Interviewer: A methionine sits beside a leucine on a short helix of our target, the guanine nucleotide exchange factor MSS4 from Pancrustacea. The binder is a nanobody, and both chains are numbered sequentially.

The target is: MPDCSENYENEISEGHNVRSIKCKFCNSIILKPSVASFTTVQFQLPLMKQTGGTNHPETEELSLFWMVTDMLMFENVGFSNTVGNNKYLTCADCEAGPIGYYDLSSKKSYVALSRVKHC

The starting nanobody is: QVQLVESGGGLVQPGGSLRLSCAASGFTFIRFAMAWFRQAPGKEREGVSWLKRGGGSATYVDSVKDRFTISRHNANNTVYLQMNMLKPEDTAIYYCAAMPGDLGIEDEELYFYWGQGTQVTVSS

Backbone model:
């Protein structure tokens, strides 16, 4: 794999991430290779570049996620305030996000494949 | 096996001083914001002081400003709370807590890791 890719077919091997998962904006490592489990789950995630000027964020439905069962597996993660039963995940270094969500009930974290780089 | 272990509590006279320590292990300390919370008998737990990752800015609840100082020593994975000019109202169990990142630093629910607490009693 010579470069970062948003094509996901080659990024999954035996259900896990083949390559590092990195922030799109600052390139910090979020998860090391093989740490996350690929899963499909429907979730309405706020748009990544929503900034001030609106009273509430727009969302989009995403379905392809890297699931992580232990918060300590992240090299880099930050959290938002609670919204319903979830918190949103961010890059802790540049605060870009949301890159995914954390489910308070299951205590699992889900990083959207479309919100990160695979290098 | 995250551990936060507080020490340095005890009985002290009004106007006295104590220095609390919190030794951290089991996580990458420099990637976590650190805070002290306290719970007085019969009261809800409240934030006391918050310190950003890497020794960034500190903030304090108004009732302890100019009396308490939070600091961290990243090489030893330790956070401190220097408490001066102690008052009977400061009597509480003091908890060390950690959250990843800095966003929402004063929001108690973002603190995923907690110590067992150390008792501070201010009385004559």
């Amino acid at each position: 794999m010579p470069d970062c890719s948003e094509n996901y077919e080659n990024e999954i091997s035996e259900g896990h991430n083949v390559r590092s998962i990195k922030c799109k904006f600052c390139n910090s490592i979020i998860l090391k290779p093989s740490v996350a489990s690929f899963t499909t789950v429907q979730f309405q995630l706020p748009l990544m570049k929503q900034t001030g000027g609106t009273n509430h964020p727009e969302t989009e439905e995403l379905s392809l996620f890297w699931m992580v069962t232990d918060m300590l597996m992240f090299e880099n993660v930050g959290f938002s305030n609670t919204v319903g039963n979830n918190k949103y995940l961010t890059c802790a270094d540049c605060e870009a996000g949301p890159i995914g969500y954390y489910d308070l009930s299951s205590k699992k974290s889900y990083v959207a494949l479309s919100r990160v780089k695979h290098c | 096996q995250v551990q936060l272990v507080e020490s340095g509590g005890g009985l002290v006279q009004p106007g006295g001083s104590l220095r609390l320590s919190c030794a951290a292990s089991g996580f990458t300390f420099i990637r976590f914001a650190m805070a002290w919370f306290r719970q007085a008998p019969g009261k809800e737990r409240e934030g006391v002081s918050w310190l950003k990752r890497g020794g960034g800015s500190a903030t304090y609840v108004d009732s302890v400003k100019d009396r308490f100082t939070i600091s961290r020593h990243n090489a030893n994975n330790t956070v401190y709370l220097q408490m001066n000019m102690l008052k009977p109202e400061d009597t509480a169990i003091y908890y060390c807590a950690a959250m990843p990142g800095d966003l929402g630093i004063e929001d108690e629910e973002l603190y995923f890791y907690w110590g067992q607490g150390t008792q501070v009693t201010v009385s004559s």

What are we judging by?

Designer: Every structure and binding outcome here is computed, not measured. Each candidate adds binder mutations to the reference, the best design so far, and is compared with it.

Interviewer: What does Y113F do in CDR3?

Designer: Predicted affinity is higher, so it becomes the reference. The start has no reliable docking position, whereas F113 rests against that helical pair, target M71 and L72. Removing the hydroxyl probably suits such a greasy surface.

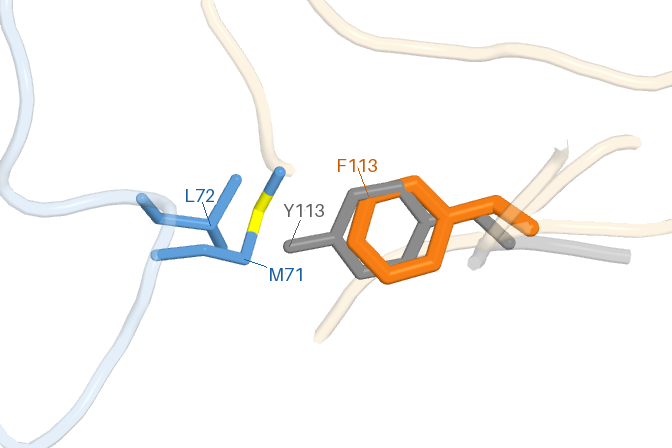
Y113F beside target M71 and L72, with the old side chain gray, the new one orange and target residues blue. Here and below, any dashes link polar atoms that lie close in one sampled model; the discussion ignores those that don't recur across predictions.

Interviewer: And P100V with F113W, both in CDR3?

Designer: That candidate ranks far worse. In the reference, P100 lies against target M71 and F79, and F113 against the helix; now no pose is convincing. Either the branched valine or the larger ring could be responsible.

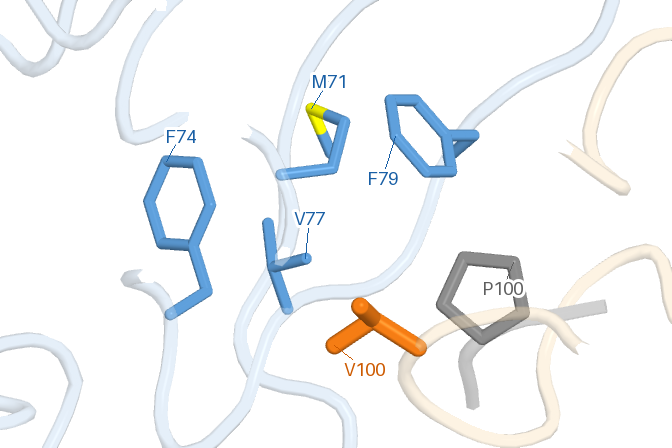
P100V with target M71, F74, V77 and F79.

Interviewer: What about F27Y in CDR1?

Designer: Predicted binding is sharply reduced, and the docking becomes uncertain. F27 only grazes target L72, so its contacts don't explain a loss this large.

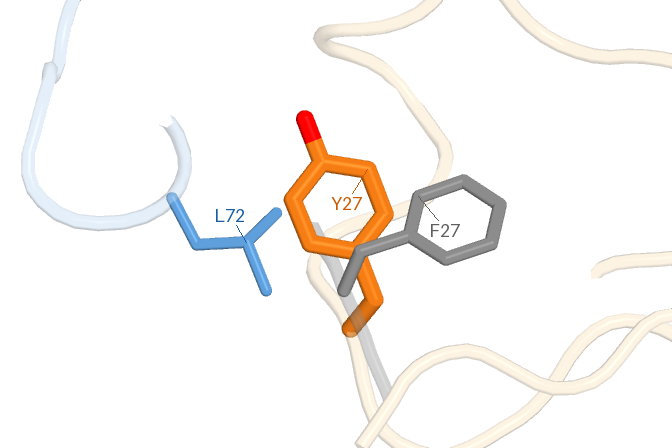
F27Y near target L72, with the variant overlaid on the reference pose.

Interviewer: R31I, in the same loop?

Designer: It is expected to reduce affinity greatly. R31 lies along target E75 and hydrogen-bonds to its backbone. Isoleucine's side chain cannot donate that bond, which may be why no dependable pose remains.

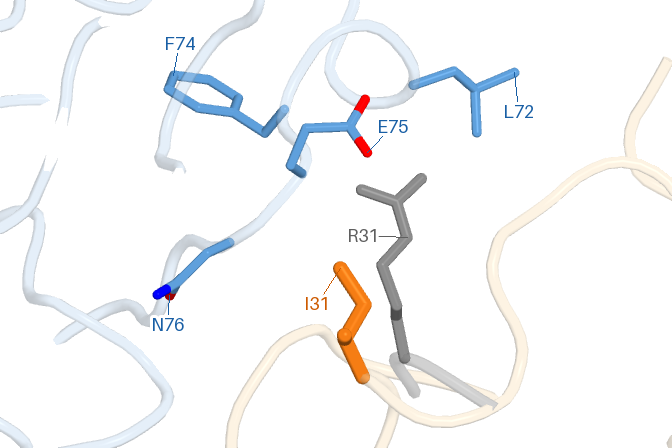
R31I with target L72, F74, E75 and N76.

Interviewer: How does R53N fare in CDR2?

Designer: Far worse in the ranking, with no settled pose. R53 rests on target A92, hydrogen-bonds to its backbone and forms a salt bridge with D93. Asparagine is polar, but presumably lacks the necessary reach and charge.

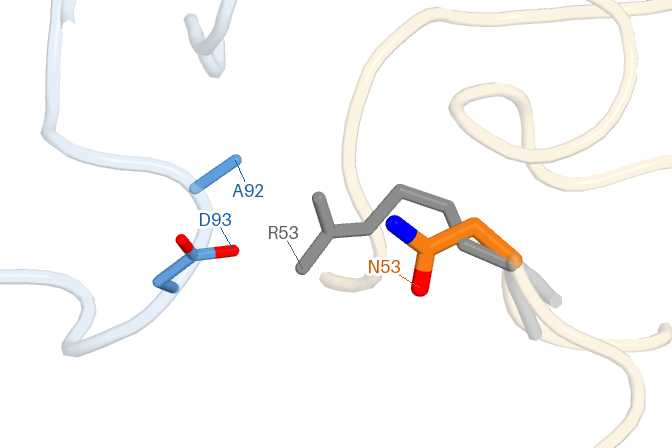
R53N by target A92 and D93, with the variant overlaid on the reference pose.

Interviewer: Take P100L together with F113Y.

Designer: Predicted affinity is much lower. The packing of P100 and F113 around target M71 gives way to uncertain docking. Tyrosine restores the hydroxyl of the starting design, so we can't judge leucine separately.

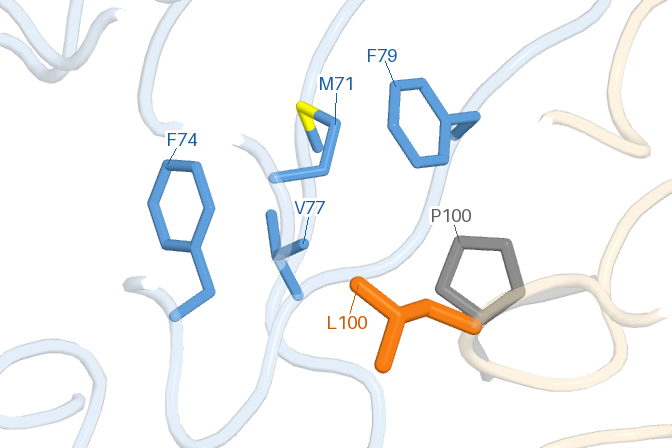
P100L with target M71, F74, V77 and F79.

Interviewer: And L103I in CDR3, also with F113Y?

Designer: This pair ranks far worse, and the model cannot place it reliably. L103 only brushes target F79, T90 and E95. Isoleucine moves the branch nearer the backbone, but the tyrosine facing the helix could account for the loss.

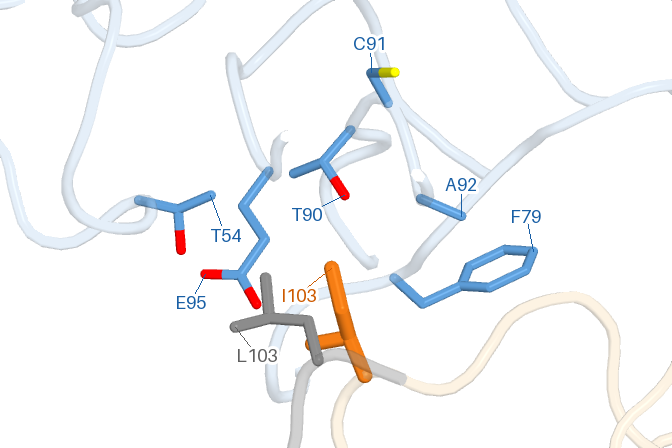
L103I with target T54, F79, T90, C91, A92 and E95.

Interviewer: What happens with G101T in CDR3?

Designer: Predicted binding is heavily reduced, leaving no trustworthy pose. G101 sits just within reach of target V77 and A92. A side chain might crowd them, or the loop may need glycine's backbone freedom.

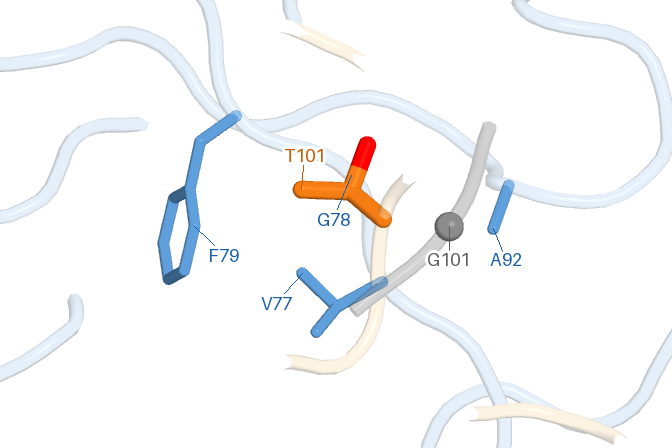
G101T with target V77, G78, F79 and A92.

Interviewer: Suppose it's G101A, plus F112Y further along CDR3?

Designer: The candidate ranks worse, again without a clear pose. Alanine adds a methyl near target V77 and A92, while tyrosine adds a hydroxyl to a ring that lay against target M71, F79 and Y102. Either could disturb the fit.

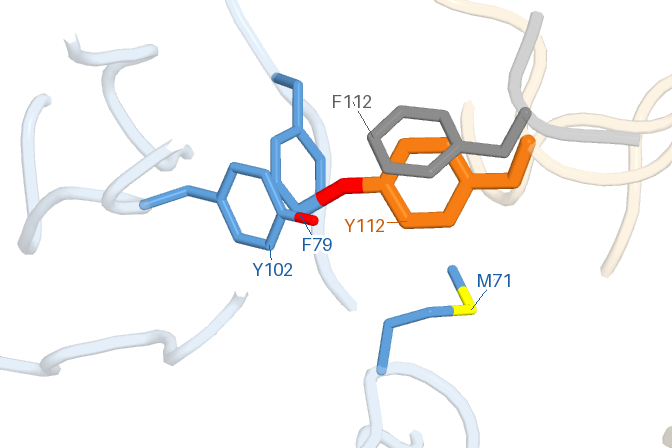
F112Y with target M71, F79 and Y102.

Interviewer: A58P in CDR2, combined with F113Y?

Designer: Together they are expected to reduce affinity steeply, and the docking is doubtful. A58 makes no consistent target contact. Proline could strain its loop, but the hydroxyl is also back where F113 met target M71 and L72. The reference still carries only Y113F.

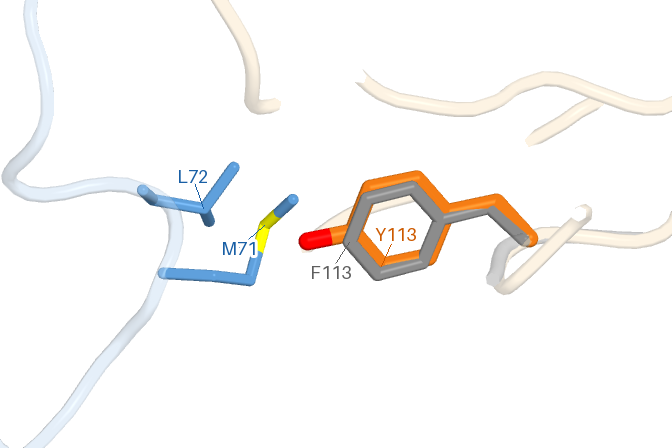
F113Y by target M71 and L72, with the variant overlaid on the reference pose.

Interviewer: What about P100M alone?

Designer: Predicted affinity is much higher, and this becomes the reference. M100 keeps proline's contacts with target M71 and F79 and also reaches F74. A long, flexible, nonpolar chain seems to fill this hydrophobic patch better.

The surroundings adjust too. Binder V2 gains packing with target L72, binder L103 with target E95, and binder F112 trades target Y102 for K87. Binder F32 lets go of target M71.

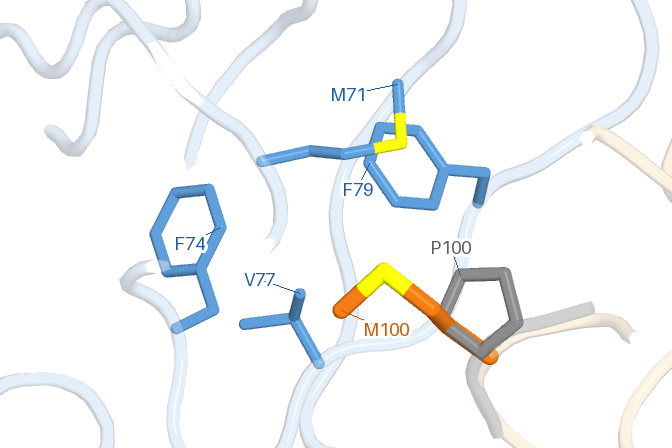
P100M with target M71, F74, V77 and F79.

Interviewer: How about F32W in CDR1 with D107S in CDR3?

Designer: Predicted binding is improved, and both carry forward. W32 rests on target L72 as F32 did, and S107 keeps aspartate's hydrogen bond to target N81, so that bond needs no charge. Binder L110 gains contact with target F79. The broader ring or the lost charge could help; the pair doesn't tell us which.

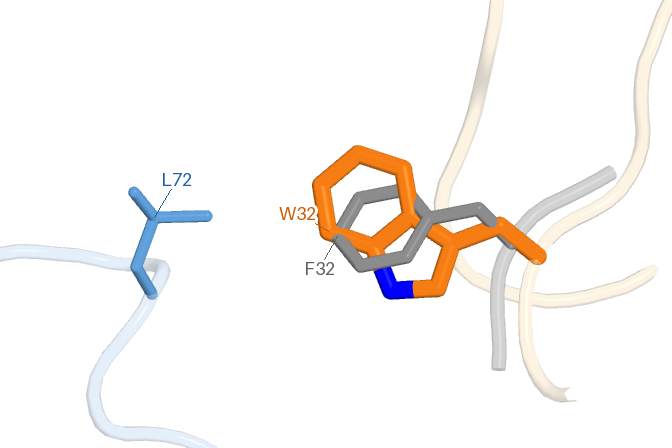
F32W beside target L72.

Interviewer: And F112Y with F113L?

Designer: That ranks far worse. Y112 keeps target M71 but leaves F79 and K87 for L72, while the smaller L113 holds only L72. Binder M100 slides off target M71 and F79 toward F74, N76 and V77. The two phenylalanines appear to organize the hydrophobic cluster, though their effects aren't separated here.

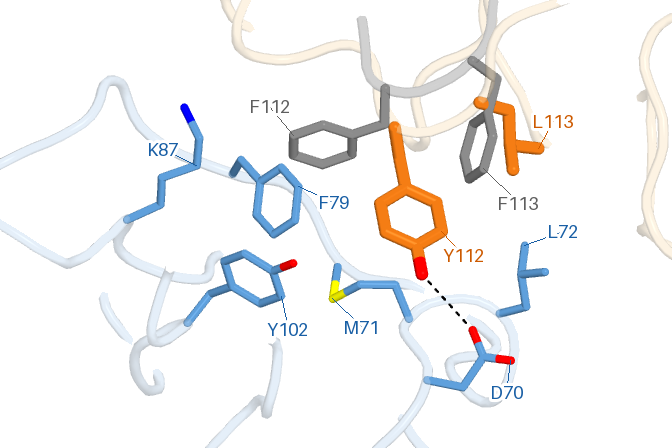
F112Y and F113L with target D70, M71, L72, F79, K87 and Y102.

Interviewer: What does F112E do?

Designer: Predicted affinity is far lower, with no credible pose. F112 lies against target M71, F79 and K87. Glutamate could in principle pair with the lysine, but losing the ring and putting charge beside two nonpolar residues probably costs more.

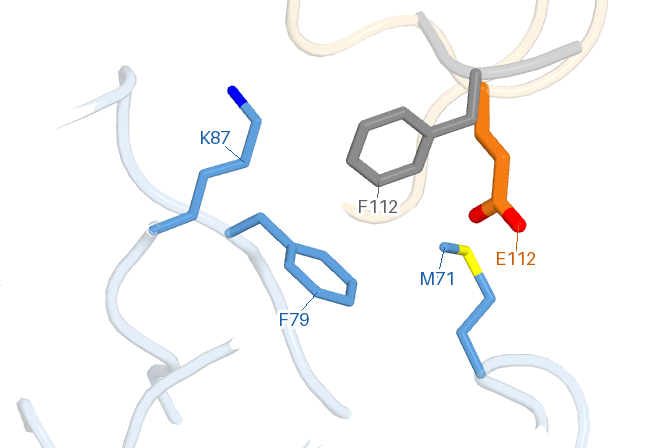
F112E by target M71, F79 and K87, with the variant overlaid on the reference pose.

Interviewer: D102S with G104N, both in CDR3?

Designer: They are expected to enhance affinity, and both join the reference. Binder position 102 skims target E95 before and after, so serine may relieve repulsion between two acids. N104 lightly touches target S80 and N81, where glycine had no steady contact. Binder R53 adds a hydrogen bond to target N76, and binder L110 now meets target K87. Neither mutation can take sole credit.

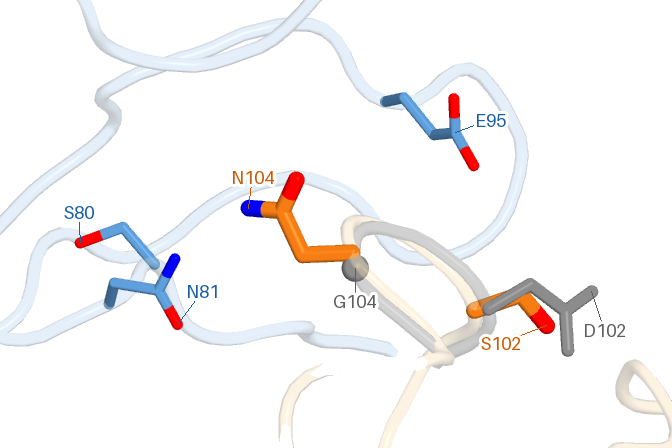
D102S and G104N with target S80, N81 and E95.

Interviewer: What about another CDR3 acid, with E109N?

Designer: Predicted binding is strongly reduced. E109 lies against target N81, hydrogen-bonds to the side chain and backbone of T82, and forms a salt bridge with K87. The shorter, neutral asparagine only grazes N81 and K87. A new bond from binder S102 to the backbone of target A92 apparently cannot compensate.

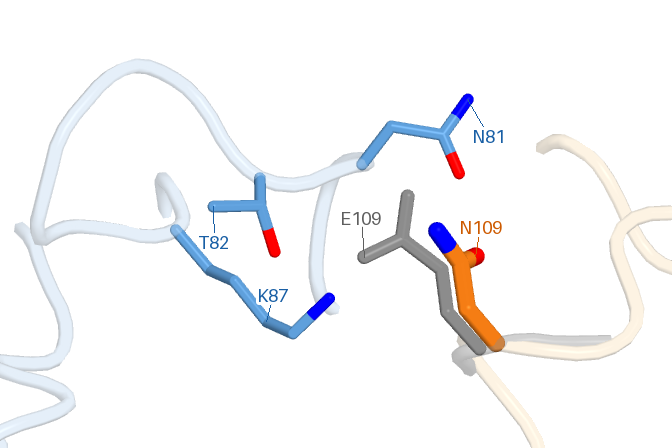
E109N with target N81, T82 and K87.

Interviewer: And its neighbour, L110H?

Designer: It ranks far worse. L110 nestles against target F79, S80 and K87. Histidine keeps S80 and hydrogen-bonds to the backbones of S80 and N81 and to the N81 side chain, but abandons F79 and K87. Binder M100 gains target L72, while binder L103 loses target E95. The new polar bonds seem a poor exchange for leucine's packing.

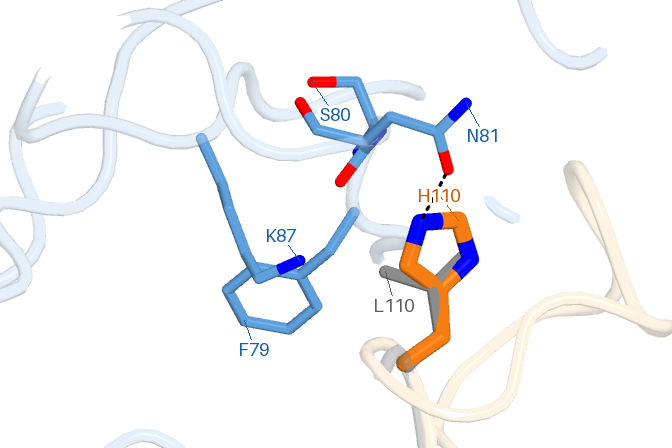
L110H with target F79, S80, N81 and K87.

Interviewer: Which design is best overall?

Designer: The one carrying F32W, P100M, D102S, G104N, D107S and Y113F. It ranks far better than the start, and its interface is predicted with confidence.

Its sequence is: QVQLVESGGGLVQPGGSLRLSCAASGFTFIRWAMAWFRQAPGKEREGVSWLKRGGGSATYVDSVKDRFTISRHNANNTVYLQMNMLKPEDTAIYYCAAMMGSLNIESEELYFFWGQGTQVTVSS

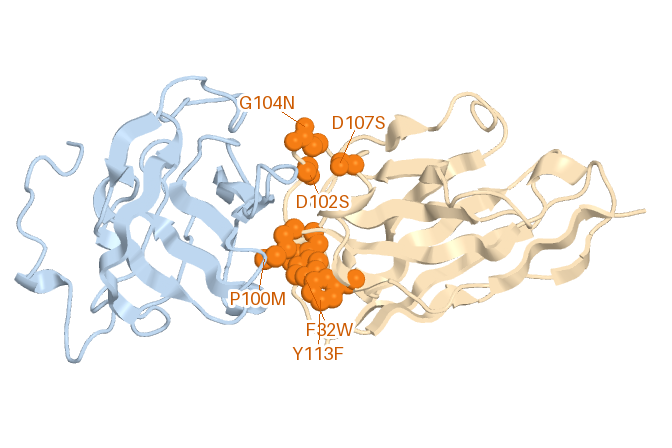
The final complex, with the target pale blue, the binder pale orange and side chains that differ from the start as orange spheres.

Interviewer: So what does this target want from a binder?

Designer: The predictions favor nonpolar cover for target M71, L72, F74, V77 and F79. That comes from a flexible methionine at binder position 100, phenylalanines at 112 and 113, leucine at 110 and an aromatic ring at 32.

Around that patch, they favor long, charged side chains: binder R31 for target E75, R53 for target D93, and E109 for target K87 and T82. Neutral polar residues are accommodated at binder positions 102, 104 and 107.

They argue against shortening and neutralizing those charged anchors, replacing G101 with threonine, adding a hydroxyl at 27 or 113, or putting charge at 112. At 110, they favor keeping hydrophobic packing over gaining hydrogen bonds.